The target was the BRCT domain of human DNA ligase 4.

Target sequence: KISNIFEDVEFCVMSGTDSQPKPDLENRIAEFGGYIVQNPGPDTYCVIAGSENIRVKNIILSNKHDVVKPAWLLECFKTKSFVPWQPRFM

Starting antibody Fv (heavy chain H: and light chain L:, each numbered sequentially): VH: QVQLVQSGAEVKKPGSSVKVSCKASGYTFTYGPVSWVRQAPGQGLEWMGRINPSRGTTNYAQKFQGRVTITADKSTSTAYMELSSLRSEDTAVYYCARPARSIVNVDVLAYWGQGTTVTVSS VL: QSVLTQPPSASGTPGQRVTISCSGSSSNIGDLYVNWYQQLPGTAPKLLIYDNNKRARGVPDRFSGSKSGTSASLAISGLQSEDEADYYCAAWDASLDAYVFGGGIKLTVL

Modelled complex:
Amino acid sequence: KISNIFEDVEFCVMSGTDSQPKPDLENRIAEFGGYIVQNPGPDTYCVIAGSENIRVKNIILSNKHDVVKPAWLLECFKTKSFVPWQPRFM
Amino acid sequence: QVQLVQSGAEVKKPGSSVKVSCKASGYTFTYGPVSWVRQAPGQGLEWMGRINPSRGTTNYAQKFQGRVTITADKSTSTAYMELSSLRSEDTAVYYCARPARSIVNVDVLAYWGQGTTVTVSS
Amino acid sequence: QSVLTQPPSASGTPGQRVTISCSGSSSNIGDLYVNWYQQLPGTAPKLLIYDNNKRARGVPDRFSGSKSGTSASLAISGLQSEDEADYYCAAWDASLDAYVFGGGIKLTVL
């Protein structure tokens, strides 16, 4: 465990990128204190999506969850801090 | 050492309710959900639902929606599953189950209670 | 009918390799992780394989998991008499928003 910045924070990673695959992002979230569900729910802080597949498109259309790019996670990992969301991450 | 200890066997009449407890020890109670899974005699496993003990949020399988209530008491590290309007078909062994801290995906049922037999007979 | 489909039984002889199958859909096995549980007679289920192919603590390496498309497989090499049990595949189903199990497969060691 590298950090506690995501302690008690629930994430759902729907997709990654070629350089940051879904399982790797999930493991890093856990190293920073977070935990992973495979389908987002009311307690899910945000959905991580590196690429748009049909599942990601459906969650965006529902407008029930914030969908954030892996780049946001990478910045949090680099700085070891809870980085605010900005347009470049969404 | 992680343990999930469930309440003892119950015999119930049709139309009544049953409430099964699951006490967790050796494990941060608010980490990850508590799930309930049942198994009728000679049948397979059936997921009933789960609770996030930290926030109290529940998720129930559609088959049980309206009859099942899952609760958690953080002060005693105990989860409860209550099933109402019992029928003979609800005769089963009821298990609680939880993720392991070493497994990132909290949907995975890594630790299981010993099971509670509920018999519904008329 | 179970959301995940498994044959009802399988058999093998000691030392053999057996493969246990599980069939699902894009809303579960296709897009999400598959987990496997072993249930010995009269006992609670035990986690065997998680996240498609990872062995749980204490599980021998003769057990292996894999998936392709919407189907998953559990392989047991060097079959032993203590492997006689019921085996369940499981996955979260995104459409149902629920955890789902296969119907279970009884493995007999002859």
């Amino acid at each position: 465990k590298i950090s506690n910045i995501f302690e008690d924070v629930e994430f759902c990673v729907m997709s990654g990128t070629d350089s940051q695959p879904k399982p790797d992002l999930e493991n890093r979230i856990a190293e920073f204190g977070g935990y992973i569900v495979q389908n987002p729910g009311p307690d899910t802080y945000c959905v991580i999506a590196g690429s748009e597949n049909i599942r990601v498109k459906n969650i965006i259309l529902s407008n029930k969850h914030d969908v954030v790019k892996p780049a946001w996670l990478l910045e949090c990992f680099k700085t070891k801090s809870f980085v605010p969301w900005q347009p470049r991450f969404m | 050492q992680v343990q999930l200890v469930q309440s003892g066997a119950e015999v119930k009449k049709p139309g009544s309710s049953v409430k099964v407890s699951c006490k967790a020890s050796g494990y941060t109670f608010t980490y990850g959900p508590v799930s309930w899974v049942r198994q009728a005699p000679g049948q397979g496993l059936e997921w009933m639902g789960r609770i996030n003990p930290s926030r109290g949020t529940t998720n129930y399988a559609q088959k049980f929606q309206g009859r099942v209530t899952i609760t958690a008491d953080k002060s005693t590290s105990t989860a409860y599953m209550e099933l109402s309007s019992l029928r003979s078909e609800d005769t089963a062994v009821y298990y609680c189950a939880r993720p392991a801290r070493s497994i990132v995906n909290v949907d995975v049922l890594a630790y299981w209670g010993q099971g509670t037999t509920v018999t519904v007979s008329s | 009918q179970s959301v995940l489909t498994q044959p009802p039984s399988a058999s093998g002889t000691p030392g053999q390799r057996v493969t246990i199958s599980c069939s699902g859909s894009s809303s579960n096995i296709g897009d999400l992780y598959v987990n496997w549980y072993q249930q010995l007679p009269g006992t609670a289920p035990k986690l065997l394989i998680y996240d498609n192919n990872k062995r749980a603590r204490g599980v021998p390496d003769r057990f292996s998991g894999s998936k392709s498309g919407t189907s998953a497989s559990l392989a047991i090499s060097g079959l032993q008499s203590e492997d006689e049990a019921d085996y369940y595949c499981a996955a979260w189903d995104a459409s149902l928003d629920a955890y789902v199990f296969g119907g279970g497969i009884k493995l007999t060691v002859l």

All structures and binding effects described here were predicted by computation, not measured.

## Mutant 1: L:L32W

L:L32W, in CDR-L1, ranked far worse than the starting design. The leucine had only grazed target Q38 and R55, and with tryptophan the binder could not be placed reliably. The large indole may not have fitted there.

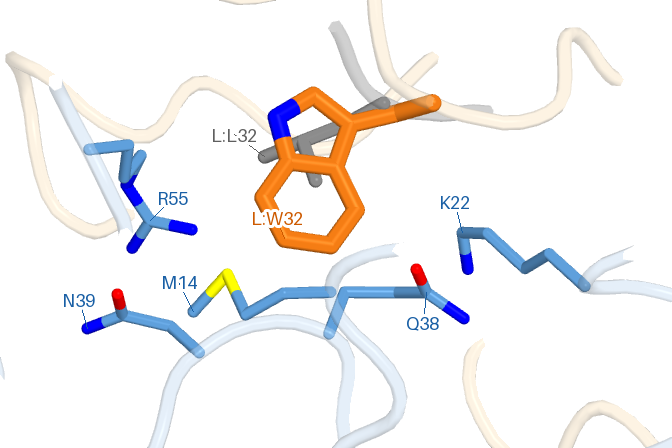
L:L32W near target Q38, N39 and R55, with the old side chain in gray, the new one in orange and target residues in blue. Dashes in these pictures mark polar contacts in a single prediction; a bond that most other predictions lack is treated as absent in the text.

## Mutant 2: H:S54R

H:S54R, in CDR-H2, scored level with the start. Arginine replaced the serine's hydrogen bond to target D8 with a salt bridge and packing. Losses elsewhere, including H:Y31 against target Y35, may have offset the charge pairing.

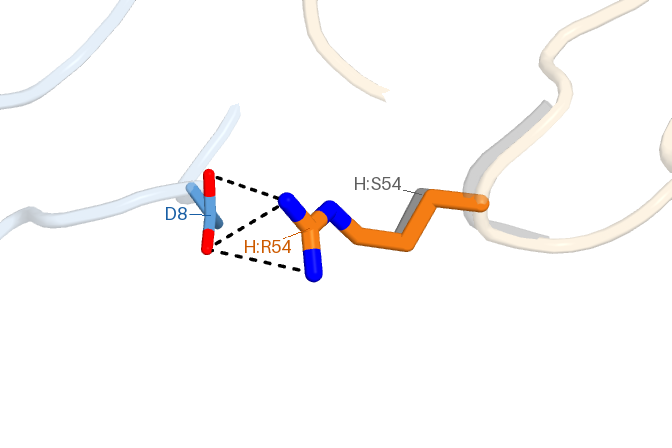
H:S54R beside target D8.

## Mutant 3: H:R55K

The predicted effect of H:R55K, also in CDR-H2, was neutral. Lysine lay against target D43 as arginine had, suggesting that either long, positive side chain suited this acidic spot.

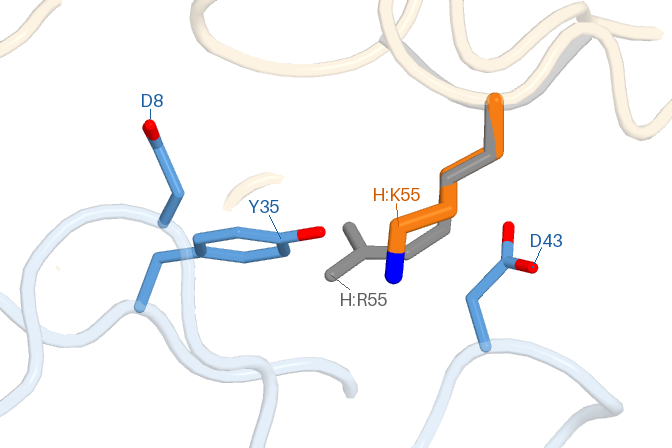
H:R55K with target D8, Y35 and D43.

## Mutant 4: L:A94D

With L:A94D in CDR-L3, the modelled interaction became much weaker. Aspartate formed a salt bridge with target R55, but the backbone hydrogen bond to target N39 disappeared, as did some heavy-chain packing on target Y35, P42 and Q38. The new charge pair seemed to come at the expense of the wider fit.

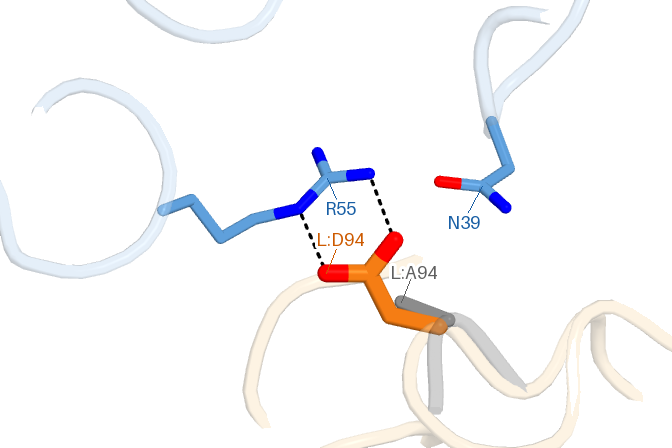
L:A94D with target N39 and R55.

## Mutant 5: H:R101E, H:V106I and H:A110D

The CDR-H3 combination of H:R101E, H:V106I and H:A110D scored below the start. Glutamate removed a positive charge near target K1, but neither new acidic residue made a stable contact. Isoleucine kept the valine's packing on target Y35 and backbone hydrogen bond with target I36, and also reached target V37. Nearby, H:V104 lost packing on target E26 and I36. The decline could not be assigned to one substitution.

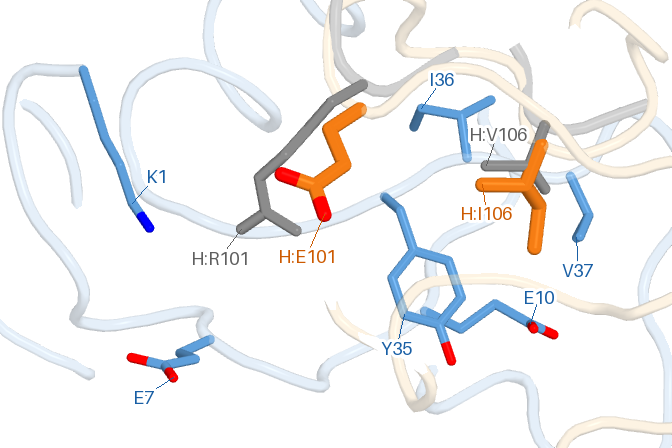
H:V106I and H:R101E with target K1, Y35, I36 and V37.

## Mutant 6: H:S54H, H:V106F and L:Y33F

Together, H:S54H, H:V106F and L:Y33F had a large negative predicted effect. No dependable binding geometry emerged, so the cause remained uncertain. The substitutions replaced the serine bonded to target D8, enlarged the residue against target Y35 and removed the tyrosine hydroxyl, the likely hydrogen-bond partner of target E26.

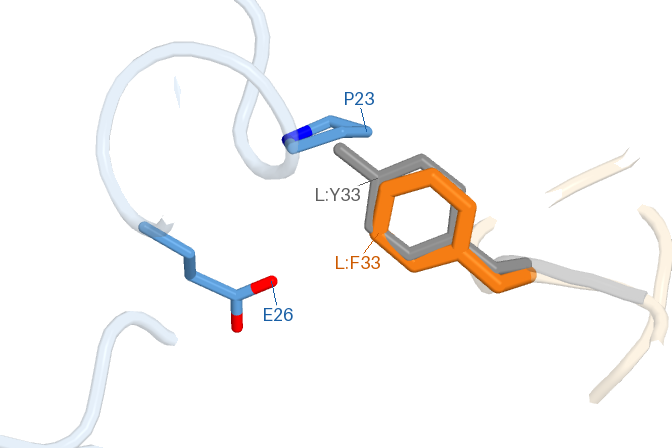
L:Y33F near target P23 and E26, with the old binder laid onto the new pose.

## Mutant 7: H:S54K

H:S54K strengthened the modelled interaction, and this mutant became the best design so far. Lysine turned the hydrogen bond with target D8 into a salt bridge. In CDR-H3, H:V104 gained packing on target Y35 and a backbone hydrogen bond with target I36, and H:N105 settled against I36, although L:A94 lost its bond to target N39. Arginine had also bridged to D8 without benefit, so charge alone was not the explanation. Lysine may have made the pairing while better accommodating the neighbouring loops.

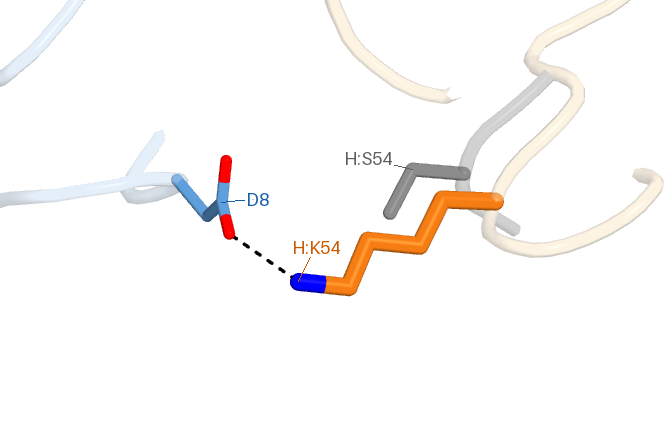
H:S54K beside target D8.

## Mutant 8: L:D97S

Added to the H:S54K design, L:D97S in CDR-L3 ranked far worse. Aspartate had hydrogen-bonded to target N39, which serine scarcely reached, and CDR-H3 lost some packing on target Y35 and I36. Serine was probably too short to support this part of the interface.

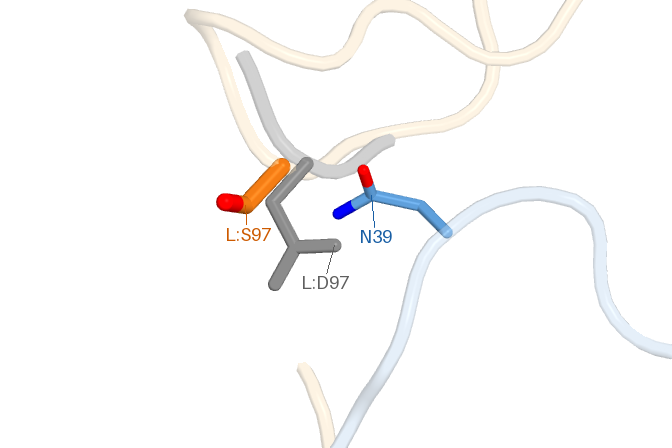
L:D97S beside target N39.

## Mutant 9: H:N105H

H:N105H, in CDR-H3, scored above the best design so far and was carried forward with H:S54K. Asparagine had rested against target I36 and Q38. Histidine kept the I36 contact and reached the helix residue E26, packing against it and forming a hydrogen bond, a plausible benefit of placing an imidazole beside a carboxylate. L:A94 regained its bond to target N39, while H:D107 lost its bond to the backbone of target Q38.

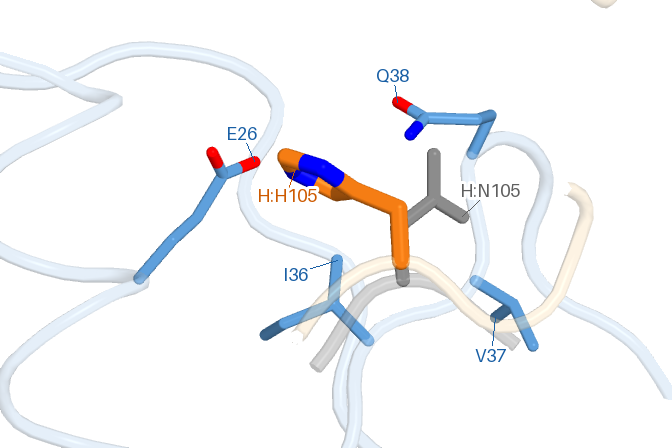
H:N105H with target E26, I36 and Q38.

## Mutant 10: L:L32N

The predicted effect of L:L32N was negative. Asparagine traded the leucine's packing on target Q38 for a hydrogen bond to target R55, and neighbouring L:Y33 also lost its packing on Q38. The polar contact apparently did not compensate for the looser fit around that glutamine.

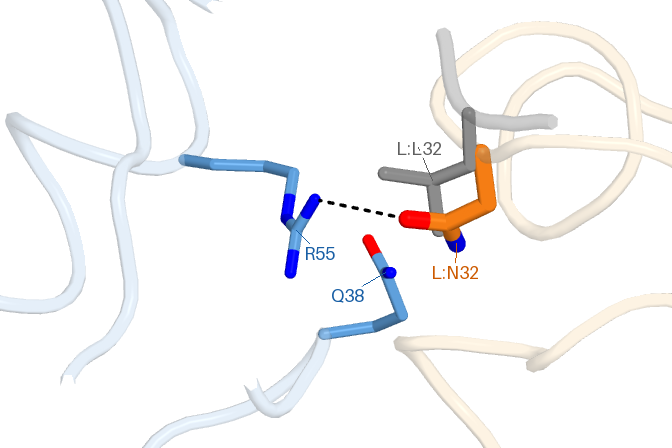
L:L32N with target Q38 and R55.

## Mutant 11: H:Y31H

H:Y31H, in CDR-H1, left the ranking essentially unchanged and was not kept. Tyrosine had no persistent contact in this background, and histidine only brushed target E7 and D8, consistent with a peripheral position.

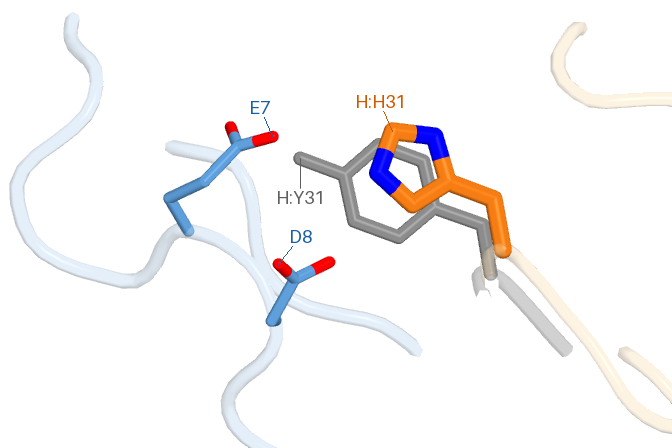
H:Y31H near target E7 and D8.

## Mutant 12: H:H105T

H:H105T scored slightly below the best design so far. Threonine gave up the histidine's contacts with target E26 and I36, and instead packed against and hydrogen-bonded to target Q38. H:D107 recovered its bond to the Q38 backbone. These alternative contacts may have kept the cost small.

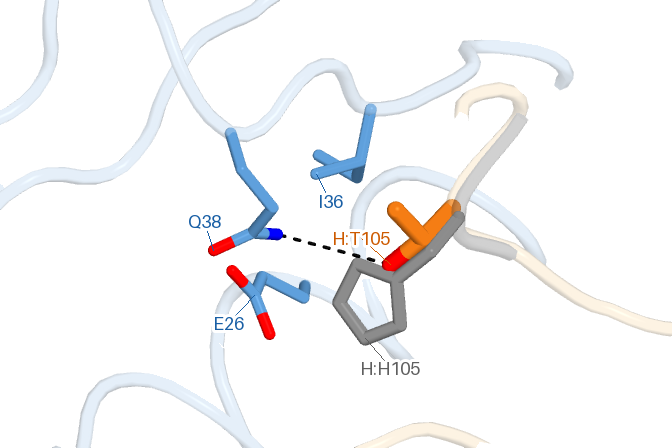
H:H105T with target E26, I36 and Q38.

## Mutant 13: L:L32Y

L:L32Y made the modelled interaction much weaker. Tyrosine retained the leucine's packing on target Q38, added packing on target N39 and R55, and hydrogen-bonded to N39. Elsewhere, L:W92 lost its packing on Q38, and H:R101 its salt bridge to target E7. The contacts did not readily explain so large a drop, although the earlier tryptophan result also suggested poor tolerance of aromatic bulk here.

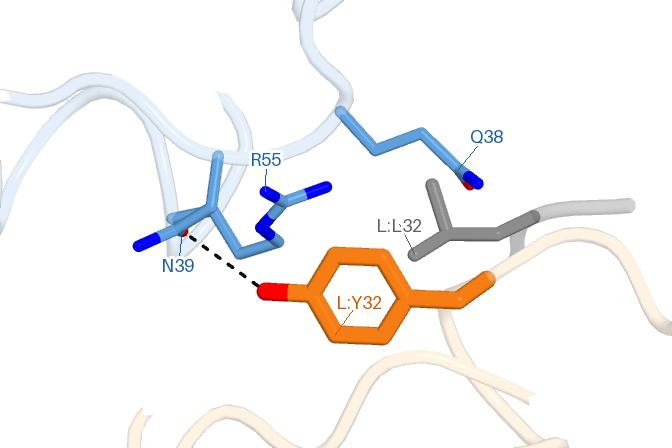
L:L32Y with target Q38, N39 and R55.

## Mutant 14: H:V104A, H:H105N and L:L32N

The mutant combining H:V104A, H:H105N and L:L32N ranked worse than the best design so far. Alanine preserved the backbone hydrogen bond with target I36 but lost the valine's packing on target A30. H:N105 lay against target Q38 rather than E26 and I36, and L:N32 made only marginal contact with target Q38 and R55. The individual costs could not be separated.

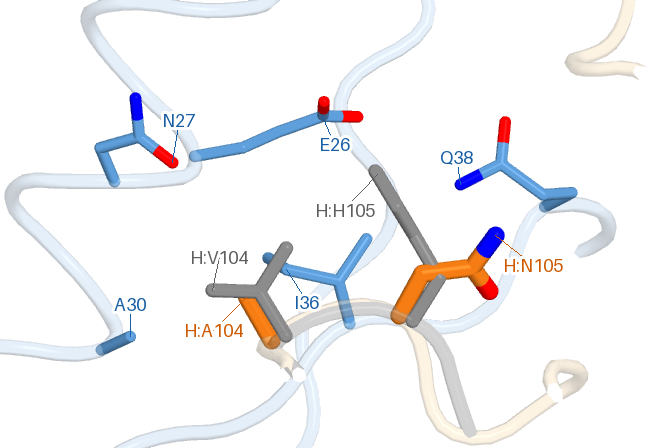
H:V104A and H:H105N with target E26, A30, I36 and Q38.

## Mutant 15: L:D97N

L:D97N had no appreciable predicted effect, and aspartate was retained. Asparagine lost the hydrogen bond to target N39 but still packed against it, and L:W92 gained a hydrogen bond to N39. H:R101 also replaced H:K54 as the salt-bridge partner of target D8. Set beside the serine result, this suggested that reach mattered more than negative charge at L:97.

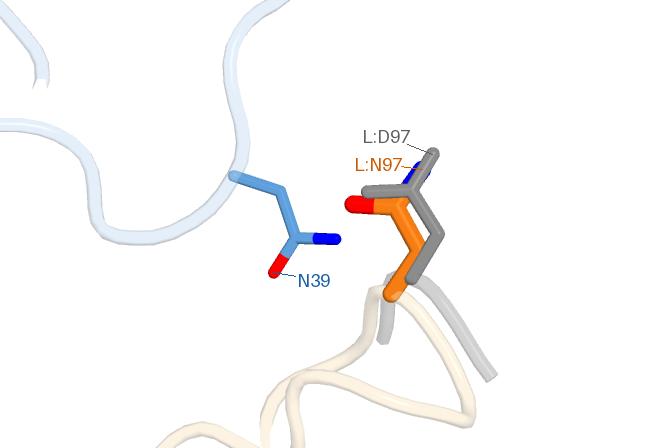
L:D97N beside target N39.

## Mutant 16: L:Y33A

L:Y33A, in CDR-L1, scored far below the best design so far. Tyrosine had packed against target K22 and Q38 and hydrogen-bonded to target E26, whereas alanine kept only a glancing contact with Q38. H:V104 also came away from target A30. A methyl group apparently could not replace a ring that spanned the gap between the target helix and the Q38 loop.

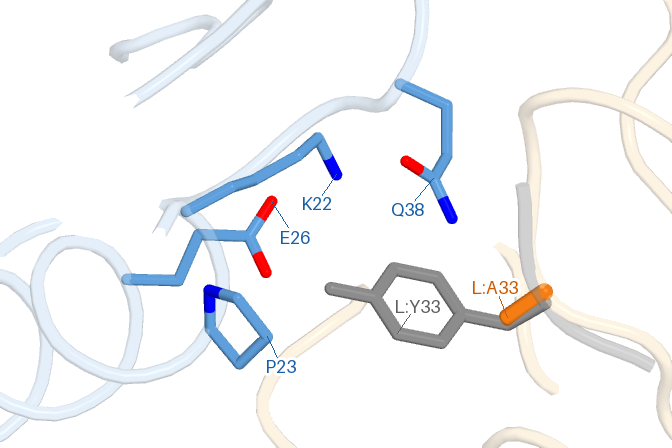
L:Y33A with target K22, E26 and Q38.

## Mutant 17: H:V104A, L:L32N and L:W92T

H:V104A, L:L32N and L:W92T together had a slightly positive predicted effect, and all three were carried forward. Alanine again lost target A30 while keeping the backbone bond with target I36. This time L:N32 both packed on target Q38 and hydrogen-bonded to target R55. In CDR-L3, threonine kept the tryptophan's contact with Q38 but not with target N39, and H:R55 gained a salt bridge to target D43. The smaller residue at L:92 may have let the light-chain loops fit more closely around Q38, although this mutant alone did not isolate its role.

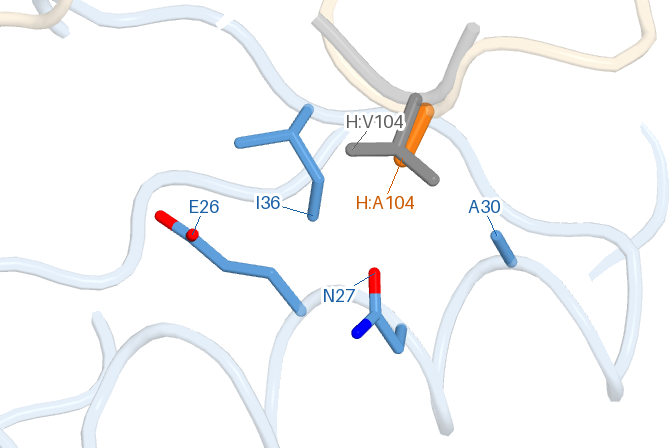
H:V104A with target E26, A30 and I36.

## Mutant 18: H:H105N

The reversion H:H105N ranked slightly better than mutant 17 and was kept. Histidine's hydrogen bonds to target E26 and Q38, and its packing on E26 and I36, gave way to packing on Q38 alone. Meanwhile, H:D107 regained its packing on Q38 and its bond to that residue's backbone, and L:D31 packed against target R55. These gains may have outweighed the losses, and the preference at H:105 appeared to depend on the surrounding residues.

This design differed from mutant 14 only by L:W92T. It stood above mutant 9 whereas mutant 14 had fallen below, so the predicted effect of threonine at L:92 was positive in this background.

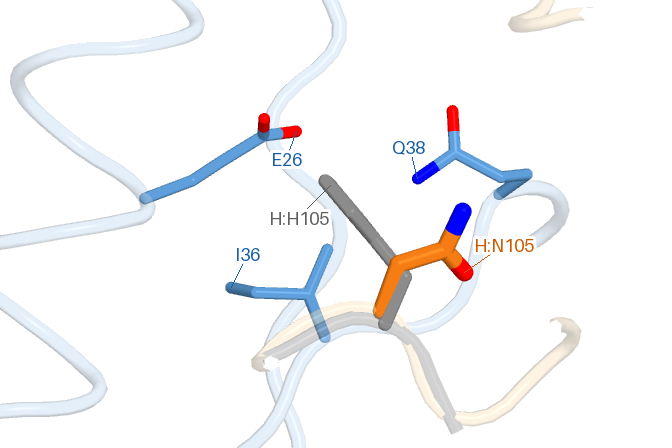
H:H105N with target E26, I36 and Q38.

## Mutant 19: L:Y33S

With L:Y33S, the modelled interaction became weaker than in the best design so far. Serine hydrogen-bonded to target Q38 through both its backbone and its side chain, but the tyrosine's packing on target K22, E26 and Q38 and its bond to E26 were lost. As with alanine, a small residue seemed unable to reach the helix.

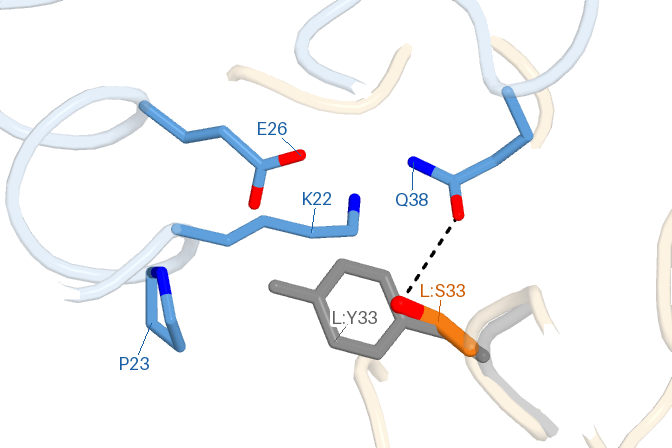
L:Y33S with target K22, E26 and Q38.

## Final design and target preferences

Mutant 18 was the best design overall. It carried H:S54K, H:V104A, L:L32N and L:W92T, ranked far better than the start and had a confidently predicted interface.

Final sequence: VH: QVQLVQSGAEVKKPGSSVKVSCKASGYTFTYGPVSWVRQAPGQGLEWMGRINPKRGTTNYAQKFQGRVTITADKSTSTAYMELSSLRSEDTAVYYCARPARSIANVDVLAYWGQGTTVTVSS VL: QSVLTQPPSASGTPGQRVTISCSGSSSNIGDNYVNWYQQLPGTAPKLLIYDNNKRARGVPDRFSGSKSGTSASLAISGLQSEDEADYYCAATDASLDAYVFGGGIKLTVL

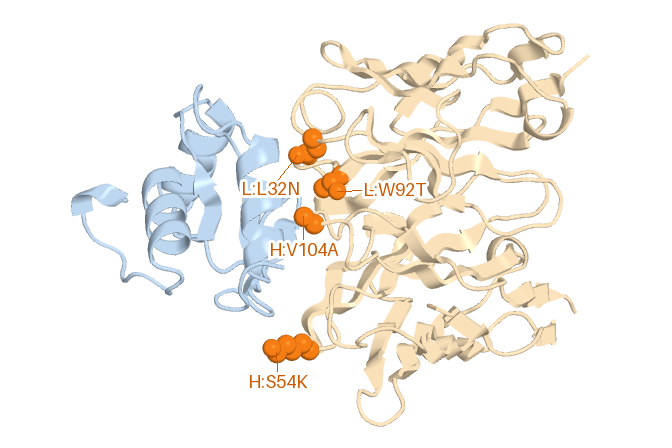
The final complex, with the target in pale blue, the binder in pale orange and the side chains that differ from the start as orange spheres.

The predictions favored a binder whose CDR-H3 backbone paired with target I36 through H:104 and H:106, with a compact hydrophobic residue such as H:V106 against target Y35. Alanine sufficed at H:104 in the final combination. Tyrosine was preferred at L:33, where it packed on target K22, E26 and Q38 and hydrogen-bonded to E26. The acidic target loops were met by CDR-H2, with lysine at H:54 for D8, and H:N52, H:T57 and a long, positive residue at H:55 around D43.

Around target Q38 and N39, the predictions favored polar side chains of modest size: H:D107, aspartate or asparagine at L:97, and threonine at L:92 accompanying asparagine at L:32. Histidine ranked better at H:105 before H:104, L:32 and L:92 were changed, and asparagine slightly better afterwards.

They disfavored large aromatic residues at L:32, small residues at L:33, serine at L:97 and aspartate at L:94. An added salt bridge or hydrogen bond did not reliably strengthen the modelled interaction, particularly when neighbouring packing was lost.